The target is the tRNA methyltransferase TrmO, and the starting design is a minibinder of 92 residues.

Target sequence: MTEPHDRAGNTADFTLRPIGVVRASPYRAQGDAPRQGRSAPTVVTEIEVFERYREGLGTLDGISHIHVLLWFDRANRDSLIAHPPHRGGEARPVFCTRSPSRPNPIGLNLAEVLSLRDGVITVAGMDAFEETPVLDIKPYVPSIDCIPDARDILSERPAPATGQ

Starting design: GETVTVHVIIWMLDENGKPVDGLAWPIDVPADDSVTEDDLIEIGREFAAENVNPEKYDLLLLTFVIKVGDKTEIIDVPAKRDGDSYVPVDAQ

Backbone model:
């Protein structure tokens, strides 16, 4: 099963090709208190982009943040109901949540690009286990991606009653 | 802009020199060259002494990522444990 592509004209699934992998995971045993007079550290993660796809990175010049699409290979793929913790575990339709257990467990992460060297991107603000497959990388573009007036489902602000 | 952001990265290495964990701090330094590479190294050594367990890691890589406009300069400084602190070593 080295090239499992389904042909057009049937109902078979399609295949994704990971472009890379998470190389370094966050250090969980370090001290957790900020030093007096200093900010707390952020975790850094390495994303290795596989050799055959490295041309697609270019230099990332002028790109400060990227969307990273991950594949959560240990997720339960059979559930259409999630129990997000910020709502006390109340059952919700899975597509109304960001829970990783879903039919296609794609992680959507926004990360700051610190550097790119030899096909390895060092990022801050992404928490993913080592060996997590990376499906895709796209630039964060504020004029496209930022909607400052959007309602925040994680906010403590009371949400209005709505038919949305 | 009167400052430049430098990311101070401490990579904790295994016995083969492979990164197994990493922490970063953003710091703002003046854009006027008053902060030297030796100054950055000393900042990195202080962060390492405060945040890395010397009983767990003999080797670190201190990485300084300096972004000025669209350009990125990266300085890597290998370091080894010396008692309860870390000191730079020369790369081969």
């Amino acid at each position: 099963m080295t090239e499992p592509h389904d042909r057009a004209g049937n109902t078979a699934d399609f295949t994704l090709r990971p472009i890379g992998v998470v190389r370094a995971s966050p250090y969980r045993a370090q001290g957790d208190a900020p030093r007096q007079g200093r900010s707390a550290p952020t975790v850094v993660t390495e994303i290795e982009v596989f050799e055959r796809y490295r041309e697609g990175l270019g230099t990332l010049d002028g790109i400060s943040h990227i969307h990273v699409l991950l594949w959560f290979d240990r997720a339960n793929r059979d559930s259409l109901i999630a129990h997000p913790p910020h709502r006390g575990g109340e059952a919700r339709p899975v597509f109304c949540t960001r829970s990783p257990s879903r039919p296609n467990p794609i992680g959507l992460n926004l990360a700051e690009v610190l550097s790119l060297r030899d096909g390895v991107i060092t990022v801050a603000g992404m928490d993913a286990f080592e060996e997590t497959p990376v499906l895709d990388i796209k630039p964060y573009v504020p004029s496209i991606d930022c909607i400052p007036d959007a309602r925040d489902i994680l906010s403590e602000r009371p949400a209005p009653a709505t038919g949305q | 802009g009167e400052t430049v952001t430098v990311h101070v990265i401490i990579w904790m290495l295994d016995e083969n020199g492979k990164p197994v964990d990493g922490l970063a701090w953003p710091i703002d330094v003046p854009a006027d060259d008053s902060v030297t590479e030796d100054d950055l190294i000393e900042i990195g050594r202080e962060f390492a002494a405060e945040n890395v367990n010397p009983e767990k890691y003999d080797l670190l890589l201190l990485t300084f990522v300096i972004k000025v406009g669209d350009k990125t300069e990266i300085i890597d400084v290998p370091a080894k444990r010396d008692g309860d602190s870390y000191v730079p070593v020369d790369a081969q």

All structures and effects on binding described here come from computational prediction, and none has been measured in the laboratory.

The binder's second strand pairs with a target strand, with backbone hydrogen bonds from Gly22 to target Val44 and from Ala24 to target Thr42. Binder His7, Ile9 and Lys67 gather around target Leu114, while Trp11 lies across target Val44, Glu46 and Thr122. Binder Leu23 and Trp25 rest against target Pro41. Salt bridges link binder Glu46 and Glu50 to target Arg38, and binder Asp76 to target Arg117. This design is the first reference, and each trial changes the reference current at the time.

Trial 1, Asn53His, is predicted to leave binding about the same. This binder loop position has no lasting target contact as asparagine. Histidine hydrogen-bonds to the backbone of target Ala33 and leans against Arg35, but these additions bring no evident benefit, and the reference stays.

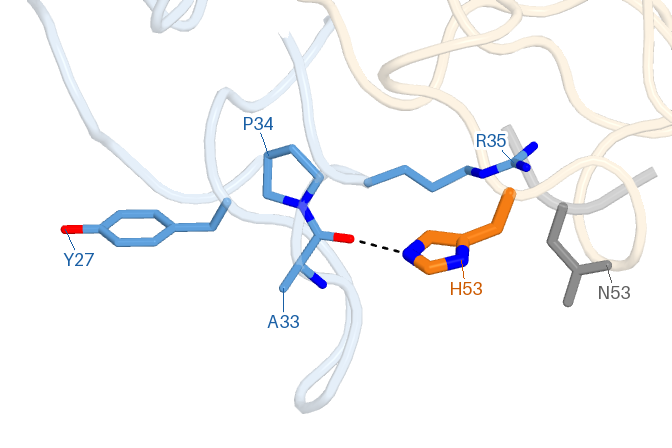
Asn53His near target Ala33 and Arg35, with the old side chain in gray, the new one in orange and target residues in blue. These views use one predicted model apiece and draw its polar contacts as dashes; some don't hold up in repeat predictions, and the text doesn't count them.

In trial 2, Phe47Trp makes little difference to predicted affinity. On the binder's helix, phenylalanine lies against target Arg38, whereas the larger indole meets Pro41. One contact seems simply to replace another, and Phe47 remains.

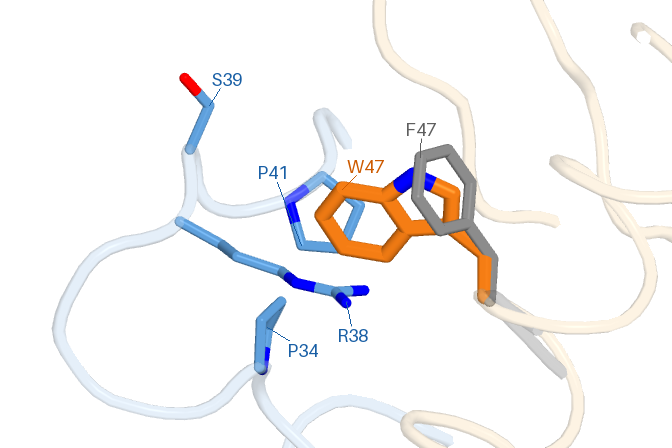
Phe47Trp with target Arg38 and Pro41.

Trial 3 makes Val65Leu, and expected affinity is essentially unchanged. In the binder's third strand, the longer leucine settles against target Leu114 and Ser115, which valine only grazes. However, binder Ile9 loses its contact with Leu114, and Lys67 its hydrogen bond to the backbone of target Val113. Gain and loss may cancel, and the change is not kept.

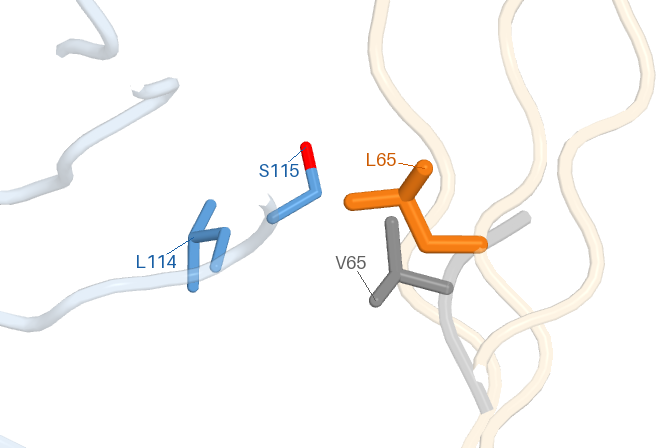
Val65Leu beside target Leu114 and Ser115.

Ile9Phe, in trial 4, is predicted to impair binding severely. Isoleucine in the binder's first strand sits against target Leu114; with phenylalanine, the complex cannot be placed reliably. The rigid ring is probably too bulky for this site, and isoleucine also suits a strand well. Ile9 stays.

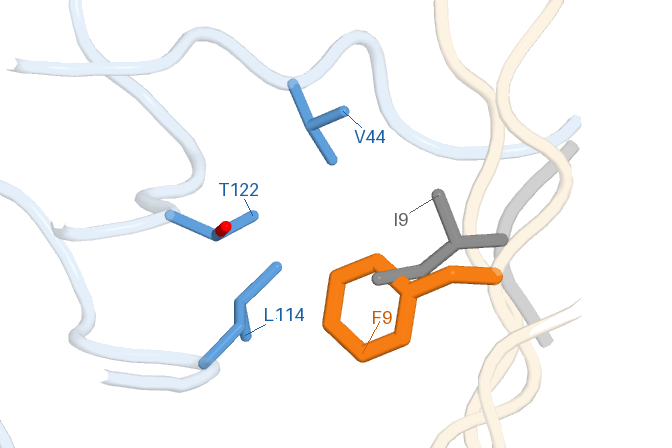
Ile9Phe among target Val44, Leu114 and Thr122.

Trial 5, Asp21Met, is expected to enhance affinity. Aspartate in the binder's second strand contacts target Pro26, and methionine keeps that contact while reaching Asp32. Binder Leu23 also gains contact with target Pro34, Trp25 with Ser39, and Tyr57 with Asp32. A flexible, nonpolar chain plausibly suits the proline better and removes a negative charge near the acidic Asp32. This design becomes the reference.

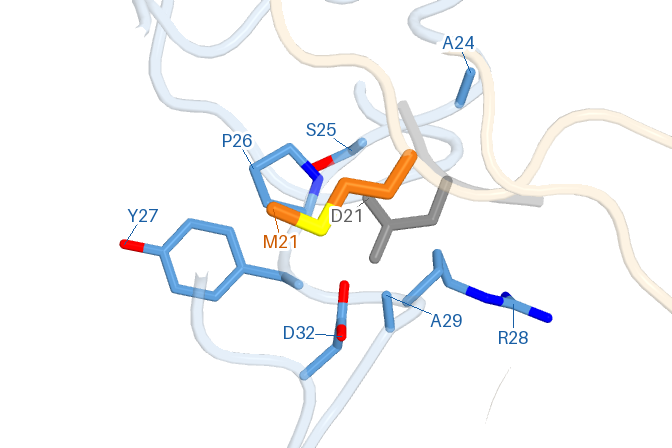
Asp21Met beside target Pro26 and Asp32.

With Glu50Gln in trial 6, predicted binding holds roughly steady. Neutralizing this binder helix residue removes its salt bridge to target Arg38, and the recently gained contacts of Trp25 and Tyr57 lapse too. The bridge appears dispensable, as exposed ones often are. The reference is unchanged.

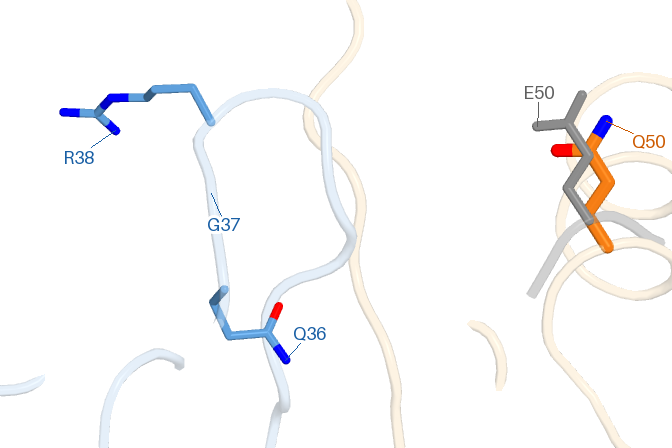
Glu50Gln near target Arg38.

Trial 7 combines His7Arg, Met12Ile, Asn51Ser and Thr63Pro, and is expected to reduce affinity sharply. No dependable binding arrangement emerges. In the reference, binder His7 contacts target Leu114, Asn51 and Thr63 only brush the target, and Met12 has no lasting contact. Proline could disrupt the binder's third strand, but no single change can be blamed. All are dropped.

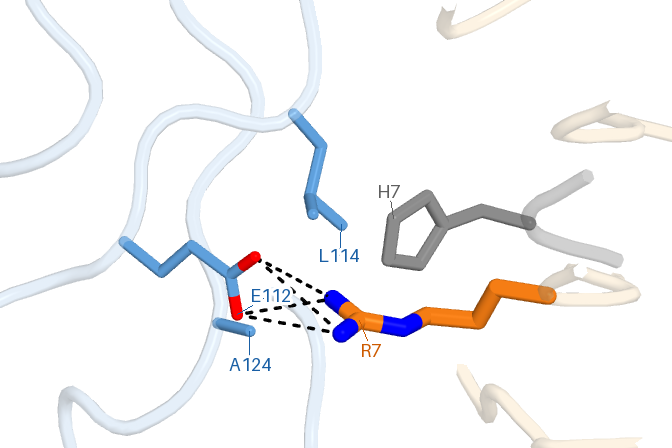
His7Arg with target Glu112 and Leu114.

Trial 8 tries His7Asn, with no appreciable effect on predicted binding. The smaller side chain largely withdraws from target Leu114. Elsewhere, binder Asn51 hydrogen-bonds to the backbone of target Gly37, and Val52 and Asn53 engage Arg35. Either these compensate or the histidine contributes little. His7 is retained.

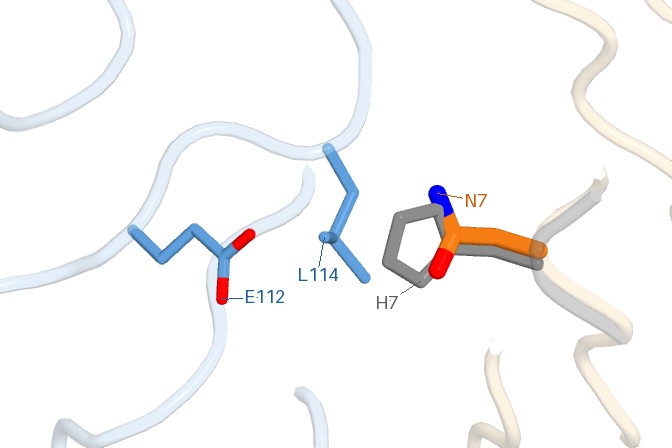
His7Asn with target Glu112 and Leu114.

Gly22Pro, Ala49Asn, Tyr57Arg and Ile74Gly together, in trial 9, are predicted to impair binding greatly, leaving the binder's placement uncertain. The original residues contact target Val44, Arg35, Asp32 and Arg117, respectively. Proline lacks a backbone NH and could spoil the strand pairing at Val44, while glycine removes the side chain lying against Arg117. Neither explanation is tested alone, and the set is discarded.

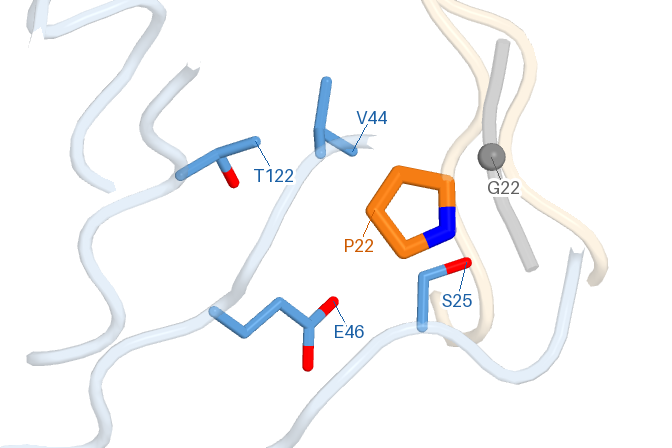
Gly22Pro near target Ser25 and Val44.

Trial 10 brings Ala24Val, Glu50Asp, Ile74Val and Asp76Arg, which are expected to reduce affinity. Binder Val24 keeps the backbone bond and adds side-chain contact with target Thr42, Val44 and Leu114. However, Asp50 loses the bridge to target Arg38, Val74 falls away from Arg117, and Arg76 puts a positive charge beside that same arginine. Repulsion is a plausible contributor, though the effects cannot be separated. None is kept.

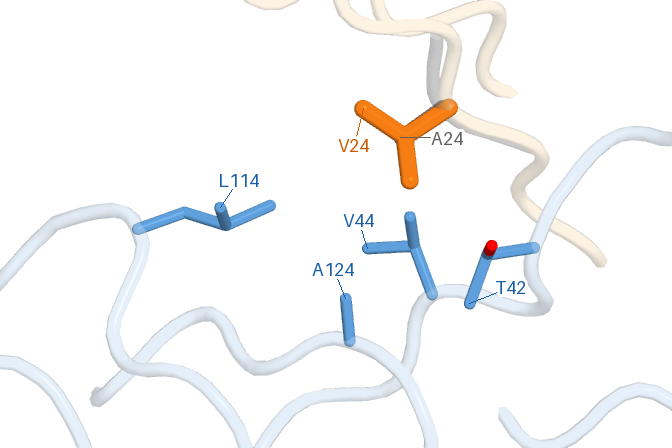
Ala24Val facing target Thr42, Val44 and Leu114.

In trial 11, Tyr57Arg alone is predicted to impair binding. The binder's loop tyrosine rests against target Asp32, and arginine forms a salt bridge there instead. An exposed charge pair may be worth less than the ring's fit or its support of the loop. Tyr57 stays.

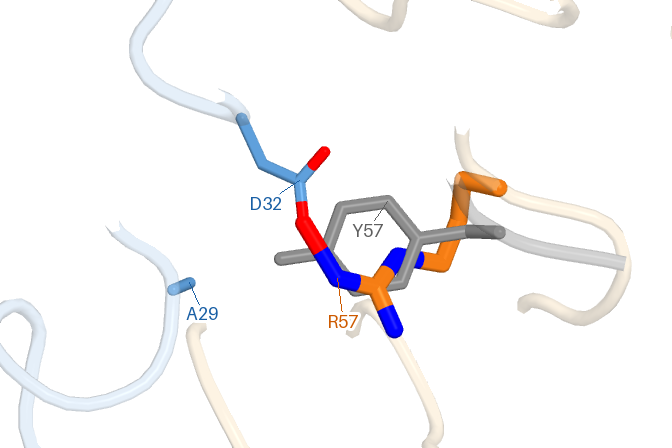
Tyr57Arg beside target Ala29 and Asp32.

Met12Ala, in trial 12, is expected to reduce affinity. Neither side chain at this position in the binder's first strand holds a target contact. Yet binder Met21 loses target Pro26 and Asp32, and Leu23 loses Val43, although Ile9 gains Val44. Met12 probably supports the neighboring strand from within the binder, and it is retained.

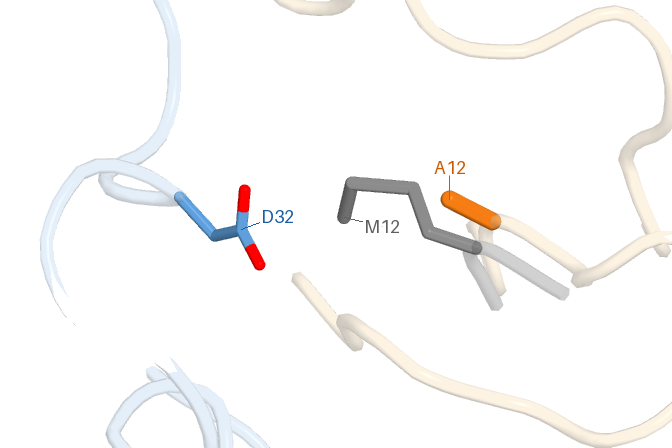
Met12Ala with target Asp32.

Trial 13, Asn51Arg, is predicted to impair binding. Asparagine on the binder's helix skims target Pro34, Arg35 and Pro41, and arginine makes similarly faint contacts along that loop. These do not explain the decline, though added positive charge near target Arg35 and Arg38 may be unfavorable. The reference stands.

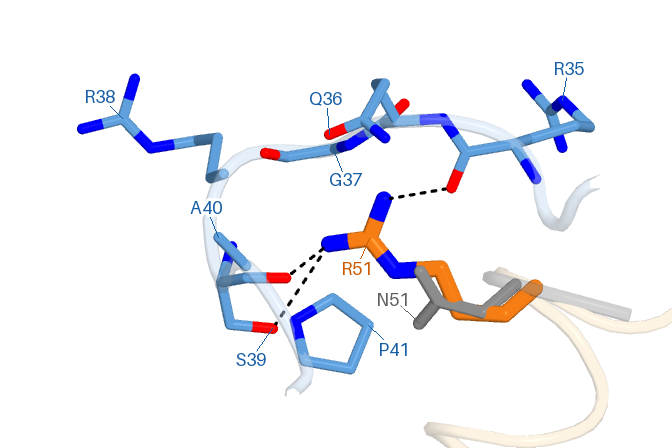
Asn51Arg along the target stretch from Arg35 to Pro41.

Trial 14 joins Ile9Met, Glu50Tyr, Tyr57Trp and Asp70Tyr, and is expected to reduce affinity substantially. Binder Met9 gains firmer contact with target Thr122, and Tyr70 with Gly62. Meanwhile, Tyr50 gives up the bridge to target Arg38, Trp57 leaves Asp32, and Leu23 loses Val43. The cost cannot be assigned to one change, and none carries forward.

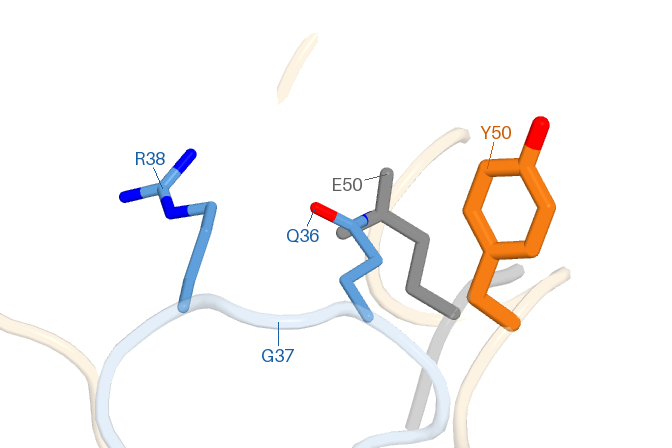
Glu50Tyr near target Gln36 and Arg38.

Pro19Ala, Leu23Tyr, Val35Phe and Glu50Gln, in trial 15, are predicted to improve binding. In the binder's pairing strand, Tyr23 keeps leucine's contacts with target Pro41 and Val43 but not Pro34. Binder loop position 19 still only grazes target Ala24, loop position 35 stays out of contact, and Gln50 drops the Arg38 bridge. The contacts do not account for the gain, and Glu50Gln alone was neutral earlier. The whole set enters the reference.

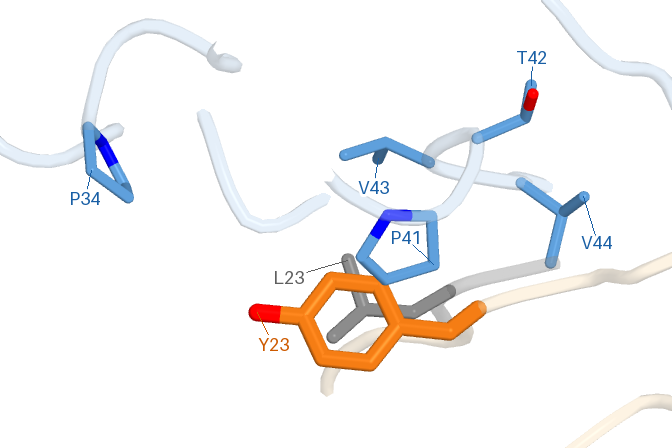
Leu23Tyr with target Pro34, Pro41 and Val43.

Trial 16 makes Ile9Asn, Trp25Tyr, Thr63Ile and Val65Asn, and is predicted to impair binding heavily, with no trustworthy model of the complex. In the reference, binder Trp25 meets target Pro41, Val65 meets Ser115, and Ile9 and Thr63 make only light contact. Replacing branched, nonpolar strand residues with asparagine could weaken both the sheet and its face toward target Leu114, though this is not isolated. The set is dropped.

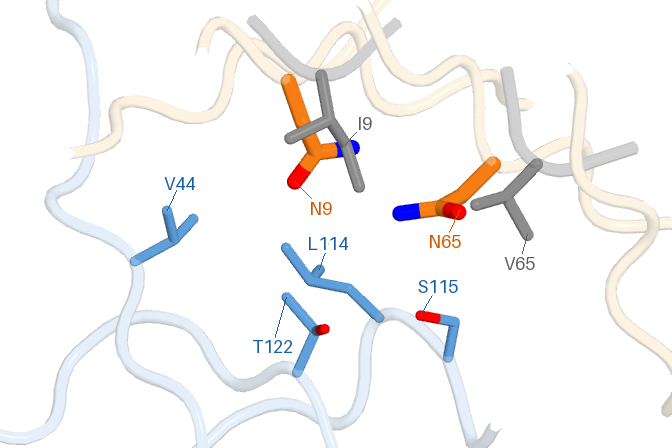
Val65Asn and Ile9Asn near target Val44, Leu114, Ser115 and Thr122.

In trial 17, Phe47Lys is expected to enhance affinity. Phe47 on the binder's helix no longer has a lasting target contact, and lysine has none either. Binder Tyr23, however, gains a hydrogen bond to the backbone of target Arg35. The benefit seems indirect, perhaps because replacing a ring lets nearby groups settle differently. The change is kept.

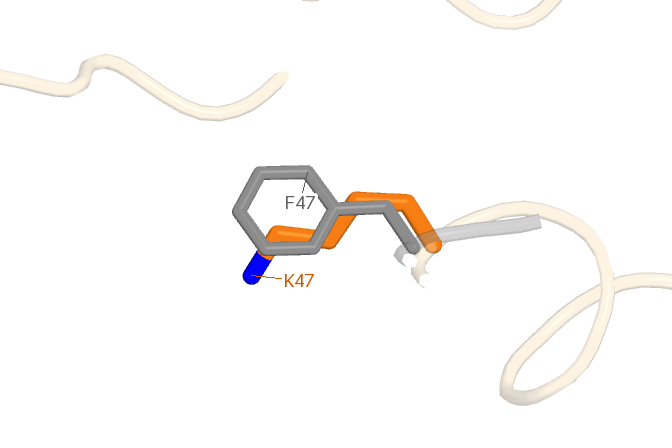
Phe47Lys, with no target residue close enough to be drawn.

The best design overall carries Pro19Ala, Asp21Met, Leu23Tyr, Val35Phe, Phe47Lys and Glu50Gln. It is predicted to bind far better than the start, and its interface is modelled with confidence.

Final design: GETVTVHVIIWMLDENGKAVMGYAWPIDVPADDSFTEDDLIEIGREKAAQNVNPEKYDLLLLTFVIKVGDKTEIIDVPAKRDGDSYVPVDAQ

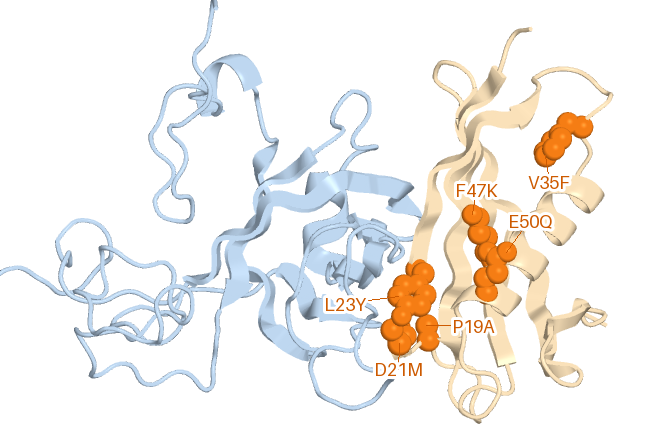
The final complex, with the target in pale blue, the binder in pale orange and side chains that differ from the start as orange spheres.

For this target, the predictions favor a binder strand paired with target Thr42 and Val44, here through Ala24 and Gly22. Large nonpolar or aromatic side chains surround that pairing: binder Trp11 over target Val44 and Thr122, Tyr23 against Pro41 and Val43, and Trp25 against Pro41. The clearest directly explained gain comes from an uncharged, flexible methionine at binder position 21, which finally contacts target Pro26 and Pro34. At the margins, the favored design keeps binder Tyr57 by target Asp32, a small polar Asn51 by Arg35, and Ile74 with the acidic Asp76 at Arg117.

The predictions also favor keeping Ile9 and Met12 as support, while the Glu50 salt bridge and the ring at binder position 47 are expendable. They argue against phenylalanine at binder position 9, alanine at 12, and arginine at 51 or 57. Strand prolines, asparagines at 9 and 65, and a positive charge facing target Arg117 also look unfavorable, though these were tried only alongside other changes.